# Reshaping a minibinder against an XRE family regulator

The site on this XRE family transcriptional regulator from Bacteroidales mixes hydrophobic and aromatic side chains with charges of both signs. A binder has to cover the nonpolar surface while offering suitable partners to the charged groups beside it. The structures and binding outcomes described here all come from computation, and none has been measured.

Target sequence: MTINERFGKIIRILYGGNKSAFASAIGVTPSVVDNITGKRQGNPSFEVIEKVSALAEVNIEWLITGKGEAFDFRSEEERRAQDIRRTSEVEIKLIEMLSTKDDTIRQQAEDIGRLKERINQLERRLEKTAGGANIEHTANAG

Starting minibinder, 84 residues: SLSEYYEREFYMSDESAKLVANYLKKAGLEAEYEIKDGKLIIRPKKKLDEEEEKAIVYRANKIRNENEKTTGKLKVDYKYKKKN

Folding the sequences together gives this model.
């Protein structure tokens, strides 16, 4: 389905096939609509697409790509409830990711501390065996 | 697929029915419109597909809710041809 055919579908479904009603609704002349949906099959300008995006019932991604649902017939209440639910789901996932990273950072810090202590012990043993060379290693987390 | 419904009966006040009918006429829906006893009755002159049906219900519901200051779902009865 071409973008020109998708414009035709908007007019058929939301405006009963009335090109003039559609043109008036988005604030363009009927000749602009006829150029897109008529014989010329002209490419809609970005400005025209932007004006169509003002129609709440049209999914603009579908108009541009042809993918997904063409129309959104949910009420404002249903749209608002779904937006709240999606936001909550994203927030929960982000909190879980942060908690996991905090646990990992804490474990790494503990491991670094153990390794640092072990290096210190080995350096003391080498110091006694080698008769005086002083070897110290400092490791930062990060 | 095309709907076989002969008419749609929308339950709303007479004031809401006038607003919906006027809107749909301006939007280009060729149909017979009748306002009777808290109903808007619409008999389209051509068969409609499922998306066209949903669009009509959506707009009727939106206009009715705004005019009557309610958020409920619009009650719709569908009829095809005269009943048995």
């Amino acid at each position: 389905m071409t973008i020109n055919e998708r414009f035709g579908k908007i007019i058929r479904i939301l405006y009963g096939g009335n090109k003039s009603a559609f043109a008036s609704a988005i604030g363009v002349t009927p000749s602009v609509v006829d150029n897109i949906t008529g014989k010329r099959q002209g490419n809609p300008s970005f400005e025209v697409i932007e004006k169509v995006s003002a129609l709440a019932e049209v999914n603009i991604e579908w108009l541009i790509t042809g993918k997904g649902e063409a129309f959104d017939f949910r009420s404002e209440e249903e749209r608002r409830a779904q937006d709240i639910r999606r936001t909550s789901e994203v927030e929960i996932k982000l909190i879980e990711m942060l908690s996991t990273k905090d646990d990992t950072i804490r474990q790494q810090a503990e491991d670094i501390g153990r390794l640092k202590e072990r290096i210190n012990q080995l350096e003391r043993r080498l110091e006694k065996t080698a008769g005086g060379a002083n070897i110290e290693h400092t490791a930062n987390a990060g | 697929s095309l709907s076989e419904y002969y008419e749609r009966e929308f339950y709303m006040s007479d004031e809401s029915a006038k607003l919906v009918a006027n809107y749909l006429k301006k939007a280009g829906l060729e149909a017979e419109y009748e306002i009777k006893d808290g109903k808007l009755i619409i008999r389209p002159k051509k068969k409609l597909d499922e998306e066209e049906e949903k669009a009509i219900v959506y707009r009727a519901n939106k206009i009715r809710n705004e005019n009557e200051k309610t958020t409920g779902k619009l009650k719709v009865d569908y009829k095809y041809k005269k009943k048995n």

The binder starts out docked through helix 2. Its Glu51, Glu52 and Ala55 surround target Ile13, while its Lys54, Ala55 and Tyr58 lie against target Phe73. Binder Asp49, Glu51 and Arg59 form salt bridges with target Arg12, Lys9 and Glu57, respectively. Every replacement is made in the incumbent, the best binder so far, and judged against it.

## Design 1: aspartate 49 to alanine, glutamate 51 to phenylalanine

This design is predicted to bind far worse. The replacements remove the acids that pair with target Arg12 and Lys9, and no reliable pose emerges. Lost charge pairing or the ring's bulk could be responsible. The starting design stays.

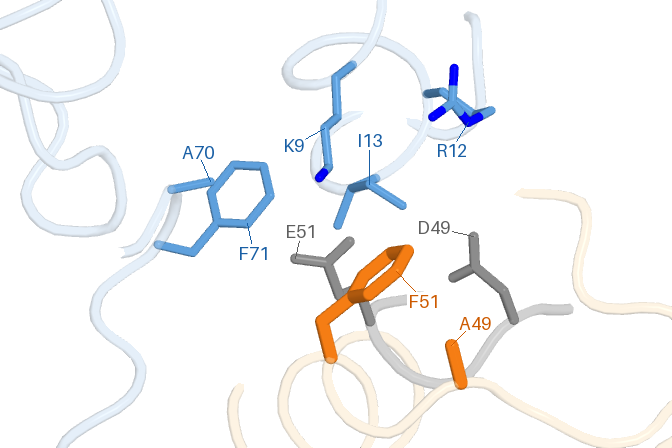
Aspartate 49 to alanine and glutamate 51 to phenylalanine, with old side chains gray, new ones orange, and target Lys9, Arg12, Ile13 and Phe71 blue. Dashes in these pictures mark polar contacts in a single prediction; only those that persist from model to model count as bonds in the text.

## Design 2: isoleucine 63 to valine, arginine 64 to tyrosine

These helix 2 replacements are computed to be favorable, and both are carried forward. Neither position touches the target steadily, before or after. Elsewhere, binder Ala27 and Arg59 gain packing against target Tyr15, and Arg59 adds a hydrogen bond to the backbone of target Leu14. The benefit appears indirect and cannot be assigned to either replacement alone.

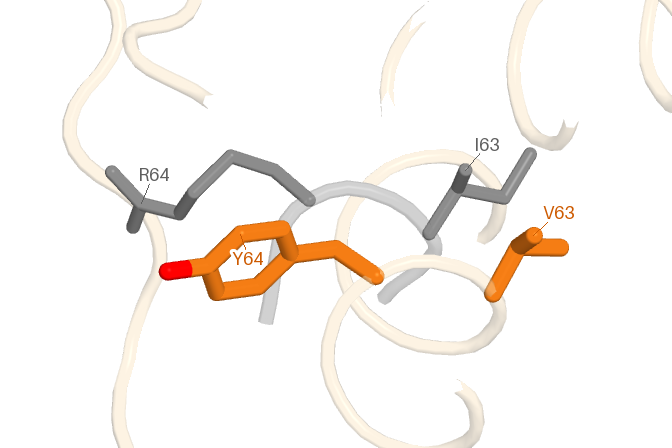
Isoleucine 63 to valine and arginine 64 to tyrosine, with no target residue near enough to draw.

## Design 3: tyrosine 58 to tryptophan, glycine 72 to lysine

Predicted binding is far worse, so the incumbent stands. Tryptophan keeps tyrosine's contacts with target Glu57 and Phe73 and adds Leu14, while loop position 72 loses a faint contact with target Glu77. Binder Ala27 and Arg59 both let go of target Tyr15, perhaps because the larger ring changes how the helix sits.

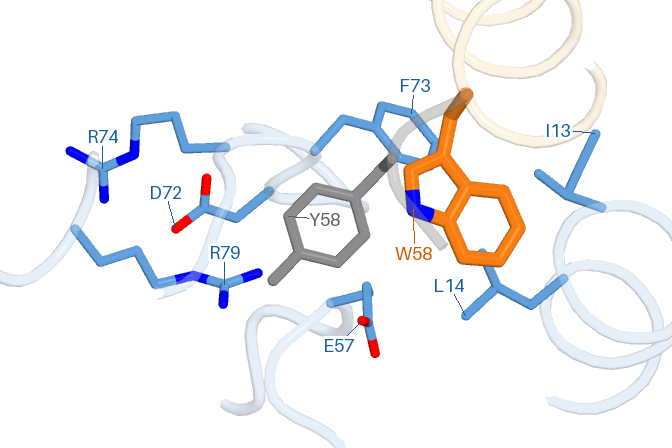
Tyrosine 58 to tryptophan, near target Leu14, Glu57, Phe73 and Arg74.

## Design 4: aspartate 49 to glutamate

The design is predicted to bind better and becomes the incumbent. This loop position keeps its salt bridge with target Arg12, although binder Ala55 loses contact with target Ile13. The extra methylene may let the charges meet in a more comfortable geometry.

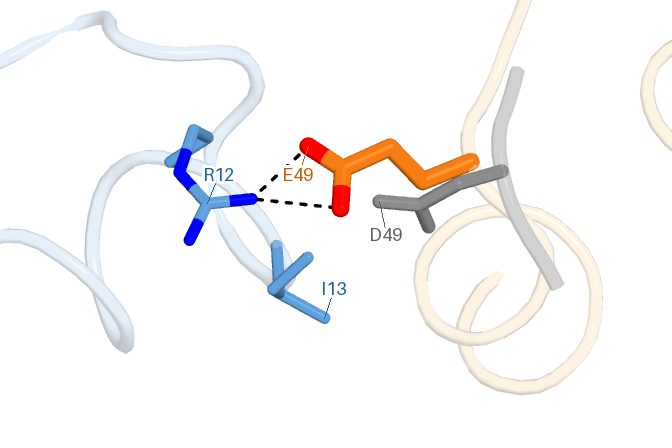
Aspartate 49 to glutamate, beside target Arg12 and Ile13.

## Design 5: alanine 27 to arginine, glutamate 49 to alanine

The pair is computed to be strongly unfavorable and is dropped. In helix 1, Arg27 still rests on target Tyr15 and adds a backbone-to-backbone hydrogen bond with target Gly16. Ala49, however, has no steady contact, making the lost bridge to target Arg12 a plausible cause.

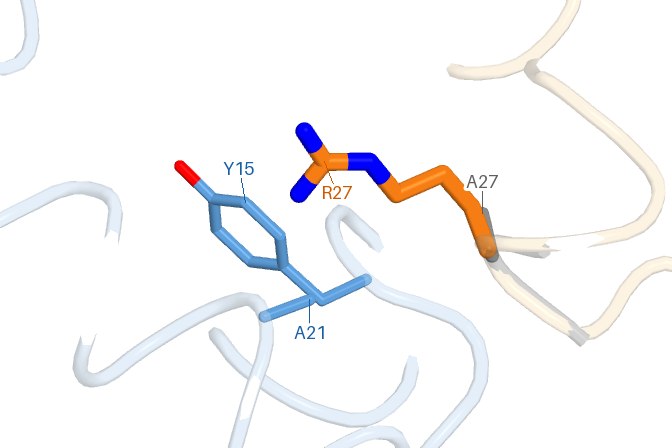
Alanine 27 to arginine near target Tyr15 and Ala21, with the old binder laid onto the new pose.

## Design 6: glutamate 52 to tyrosine

With this helix 2 replacement, the binder is predicted to bind far worse. The ring keeps glutamate's contact with target Ile13 and also reaches target Gly16, so the contacts alone do not explain the decline. Glu52 stays.

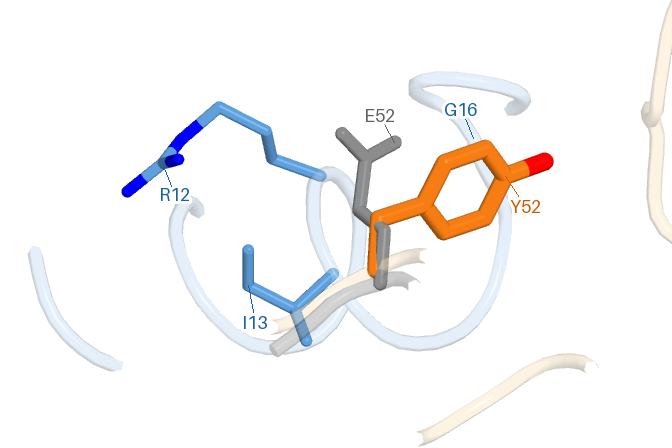
Glutamate 52 to tyrosine, with target Arg12, Ile13 and Gly16.

## Design 7: threonine 71 to aspartate

Predicted binding is essentially unchanged, and the incumbent remains. The loop threonine only grazes target Arg80, whereas aspartate forms a salt bridge with it. The new charge also sits near target Glu77, so attraction and repulsion may cancel.

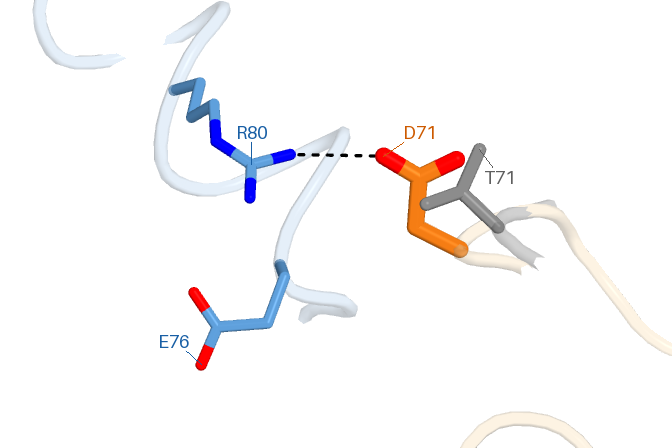
Threonine 71 to aspartate, with target Glu76 and Arg80.

## Design 8: glutamate 51 to alanine

This replacement is computed to be about neutral and is not adopted. Alanine still touches target Ile13 but gives up the salt bridge to target Lys9 and the packing against target Phe71. Those interactions seem to contribute little, or alanine's preference for helices offsets their loss.

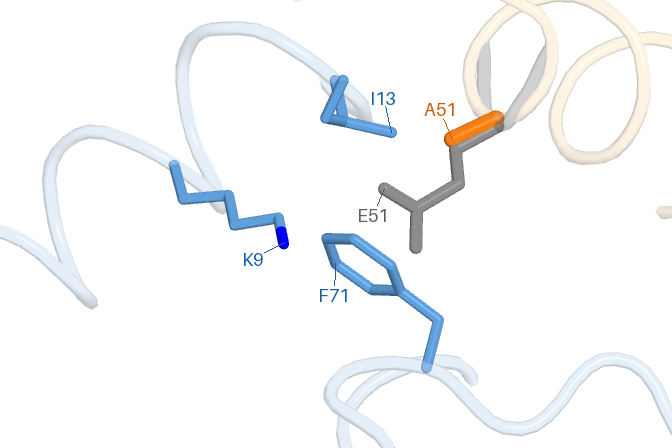
Glutamate 51 to alanine, beside target Lys9, Ile13 and Phe71.

## Design 9: glutamate 49 to glutamine, arginine 59 to isoleucine

The design is predicted to bind far worse and is set aside. Neutral side chains cannot make the salt bridges to target Arg12 and Glu57, nor can isoleucine supply arginine's hydrogen bonds to target Leu14 and Tyr15. No dependable pose remains, consistent with two anchors being removed at once.

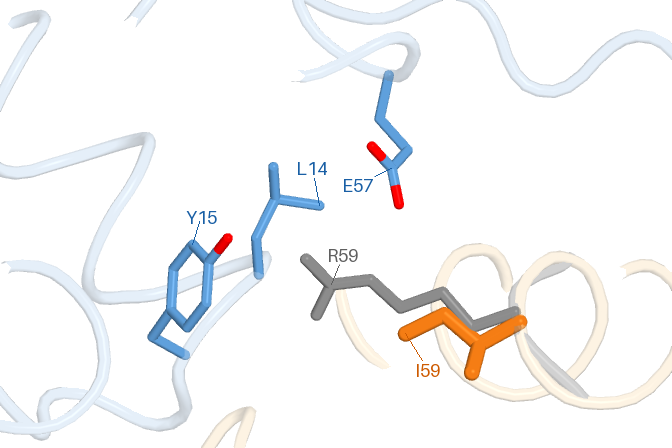
Arginine 59 to isoleucine near target Leu14, Tyr15 and Glu57, with the variant laid onto the earlier pose.

## Design 10: glutamate 49 to aspartate, lysine 73 to glutamine

Together these loop replacements are computed to be unfavorable, and neither is kept. Asp49 still pairs with target Arg12, and binder Ala55 regains target Ile13. Binder position 73 trades a salt bridge with target Glu78 for a marginal contact with target Ser75. Since design 4 favors glutamate, the shorter acid may explain at least part of the decline.

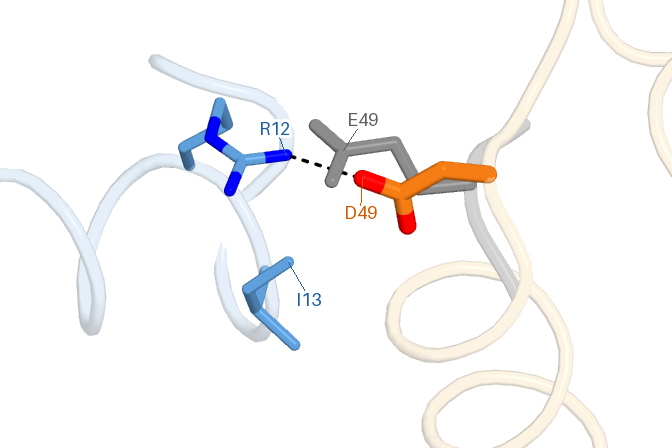
Glutamate 49 to aspartate, beside target Arg12 and Ile13.

## Design 11: arginine 59 to phenylalanine, threonine 71 to histidine

Binding is predicted to be worse, leaving the incumbent in place. Phe59 lies against target Glu57 but lacks arginine's salt bridge and its hydrogen bonds to target Leu14 and Tyr15. Binder Ala27 also loses Tyr15. His71 hydrogen-bonds to target Glu77, and binder Tyr58 and Lys62 make new polar contacts with target Glu57, apparently without making up the difference.

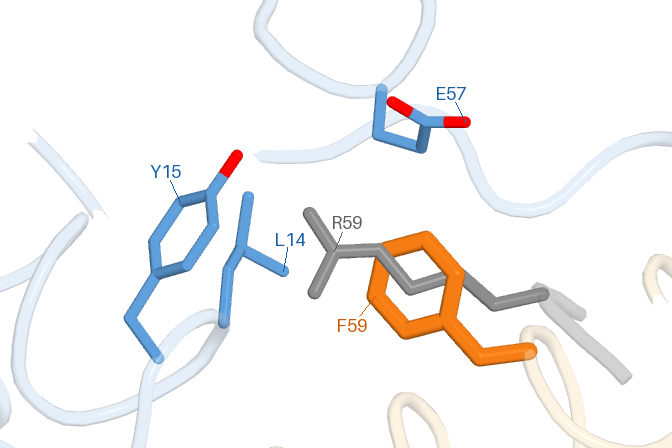
Arginine 59 to phenylalanine, with target Leu14, Tyr15 and Glu57.

## Design 12: glutamate 49 to aspartate, tyrosine 58 to glutamine

This combination is computed to be highly unfavorable and is discarded. Asp49 retains the bridge to target Arg12, but where Tyr58 spans target Glu57, Phe73 and Arg74, glutamine reaches only Phe73. The pose shifts, gaining polar contacts elsewhere while shedding packing against target Ile13, Tyr15 and Phe71. Losing the ring may help unseat the helix.

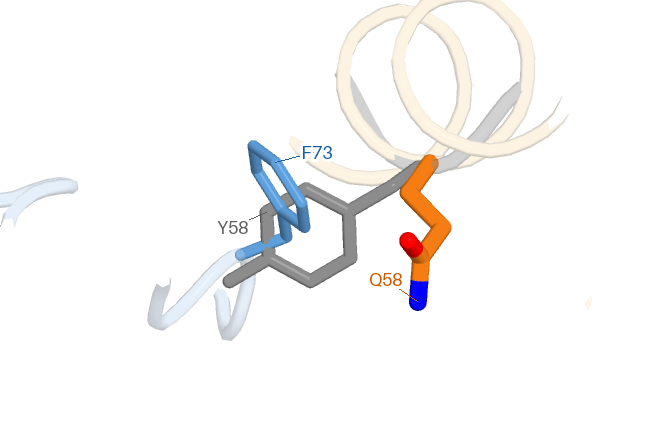
Tyrosine 58 to glutamine near target Phe73, with the old binder laid onto the new pose.

## Design 13: tyrosine 58 to leucine

The leucine design is predicted to bind far worse, so Tyr58 stays. Leucine touches target Phe73 but misses Glu57 and Arg74. Binder Glu51 picks up target Phe73 as binder Ala55 loses it, and binder Ala27 leaves target Tyr15. Hydrophobicity alone seems insufficient here, which points to tyrosine's particular size and flat shape.

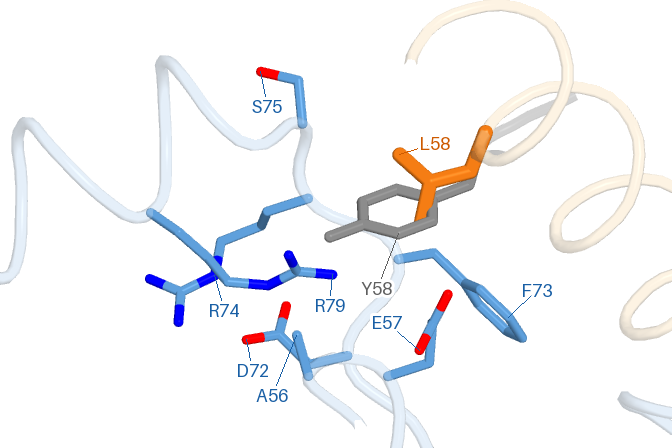
Tyrosine 58 to leucine, near target Glu57, Phe73 and Arg74.

## Design 14: glutamate 51 to valine

Valine is computed to be strongly unfavorable and is not retained. It keeps contact with target Ile13 and Phe71 and adds Phe73, but the bridge to target Lys9 disappears and binder Ala27 leaves target Tyr15. Alanine loses the same bridge without penalty, so a likelier cause is valine's branched shape, which suits helices poorly and may disturb the fit.

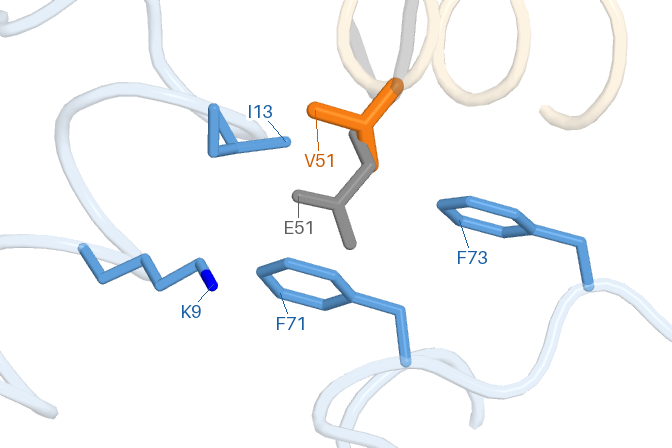
Glutamate 51 to valine, with target Lys9, Ile13, Phe71 and Phe73.

## Design 15: glutamate 52 to glutamine, asparagine 61 to glutamine

This design is predicted to bind better and takes over as incumbent. Gln52 stays against target Ile13 and adds a hydrogen bond to the backbone of target Arg12, while helix position 61 makes no steady contact in either form. An amide can donate to a backbone carbonyl as a carboxylate cannot, a plausible benefit, although neither replacement is tested alone. The gain comes despite binder Arg59 losing target Tyr15 and binder Lys73 losing target Glu78.

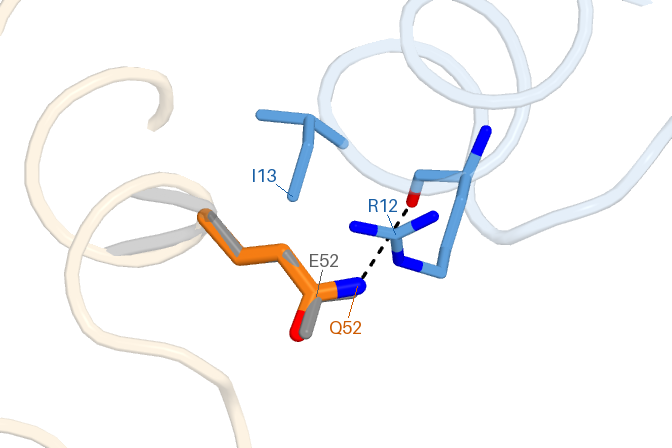
Glutamate 52 to glutamine, beside target Arg12 and Ile13.

## Design 16: glutamine 52 to tyrosine

Predicted binding becomes far worse, and Gln52 is kept. Tyrosine spreads over target Ile13, Leu14, Tyr15 and Gly16 but forfeits the backbone hydrogen bond, and binder Tyr58 loses target Arg74. Tyrosine also fares poorly in design 6, with no such bond to lose, suggesting that its bulk is the problem.

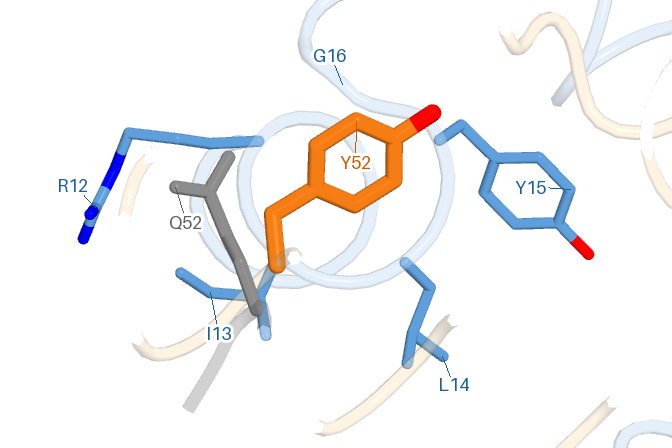
Glutamine 52 to tyrosine, with target Arg12, Ile13, Leu14, Tyr15 and Gly16.

## The final design and what the predictions favor

Design 15 is the overall best, predicted to bind far better than the start and with a confidently modelled interface. It carries Glu49, Gln52, Gln61, Val63 and Tyr64.

Final sequence: SLSEYYEREFYMSDESAKLVANYLKKAGLEAEYEIKDGKLIIRPKKKLEEEQEKAIVYRAQKVYNENEKTTGKLKVDYKYKKKN

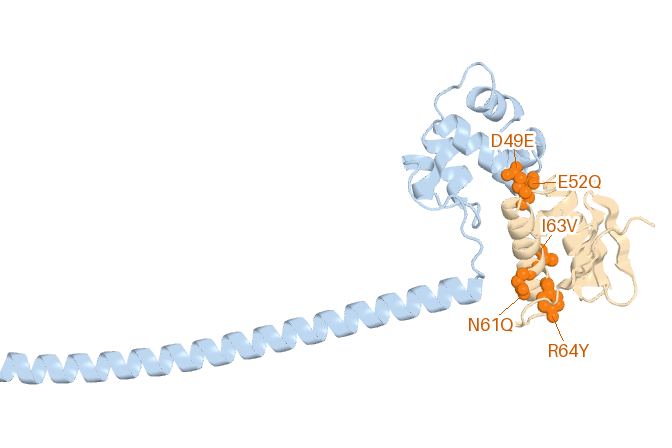
The final complex, with the target pale blue, the binder pale orange and side chains that differ from the start as orange spheres.

The predictions favor a helix covering target Ile13 and Phe73, supported by polar anchors. On the binder, position 49 calls for an acid facing target Arg12, preferably glutamate. Position 59 favors arginine, which reaches both target Glu57 and the Leu14 backbone, and position 58 favors tyrosine lying across target Glu57, Phe73 and Arg74. Glutamine at 52 offers a backbone hydrogen bond and is favored together with Gln61, while Val63 and Tyr64 help as a pair without steady target contact.

The predictions argue against tyrosine at 52, leucine at 58 and valine at 51, where glutamate or alanine serves. They also disfavor every combination tried that removes the charge at 49 or 59 or replaces Tyr58. Several poorer designs lose the contact between binder Ala27 and target Tyr15, so added packing is best weighed against what it displaces.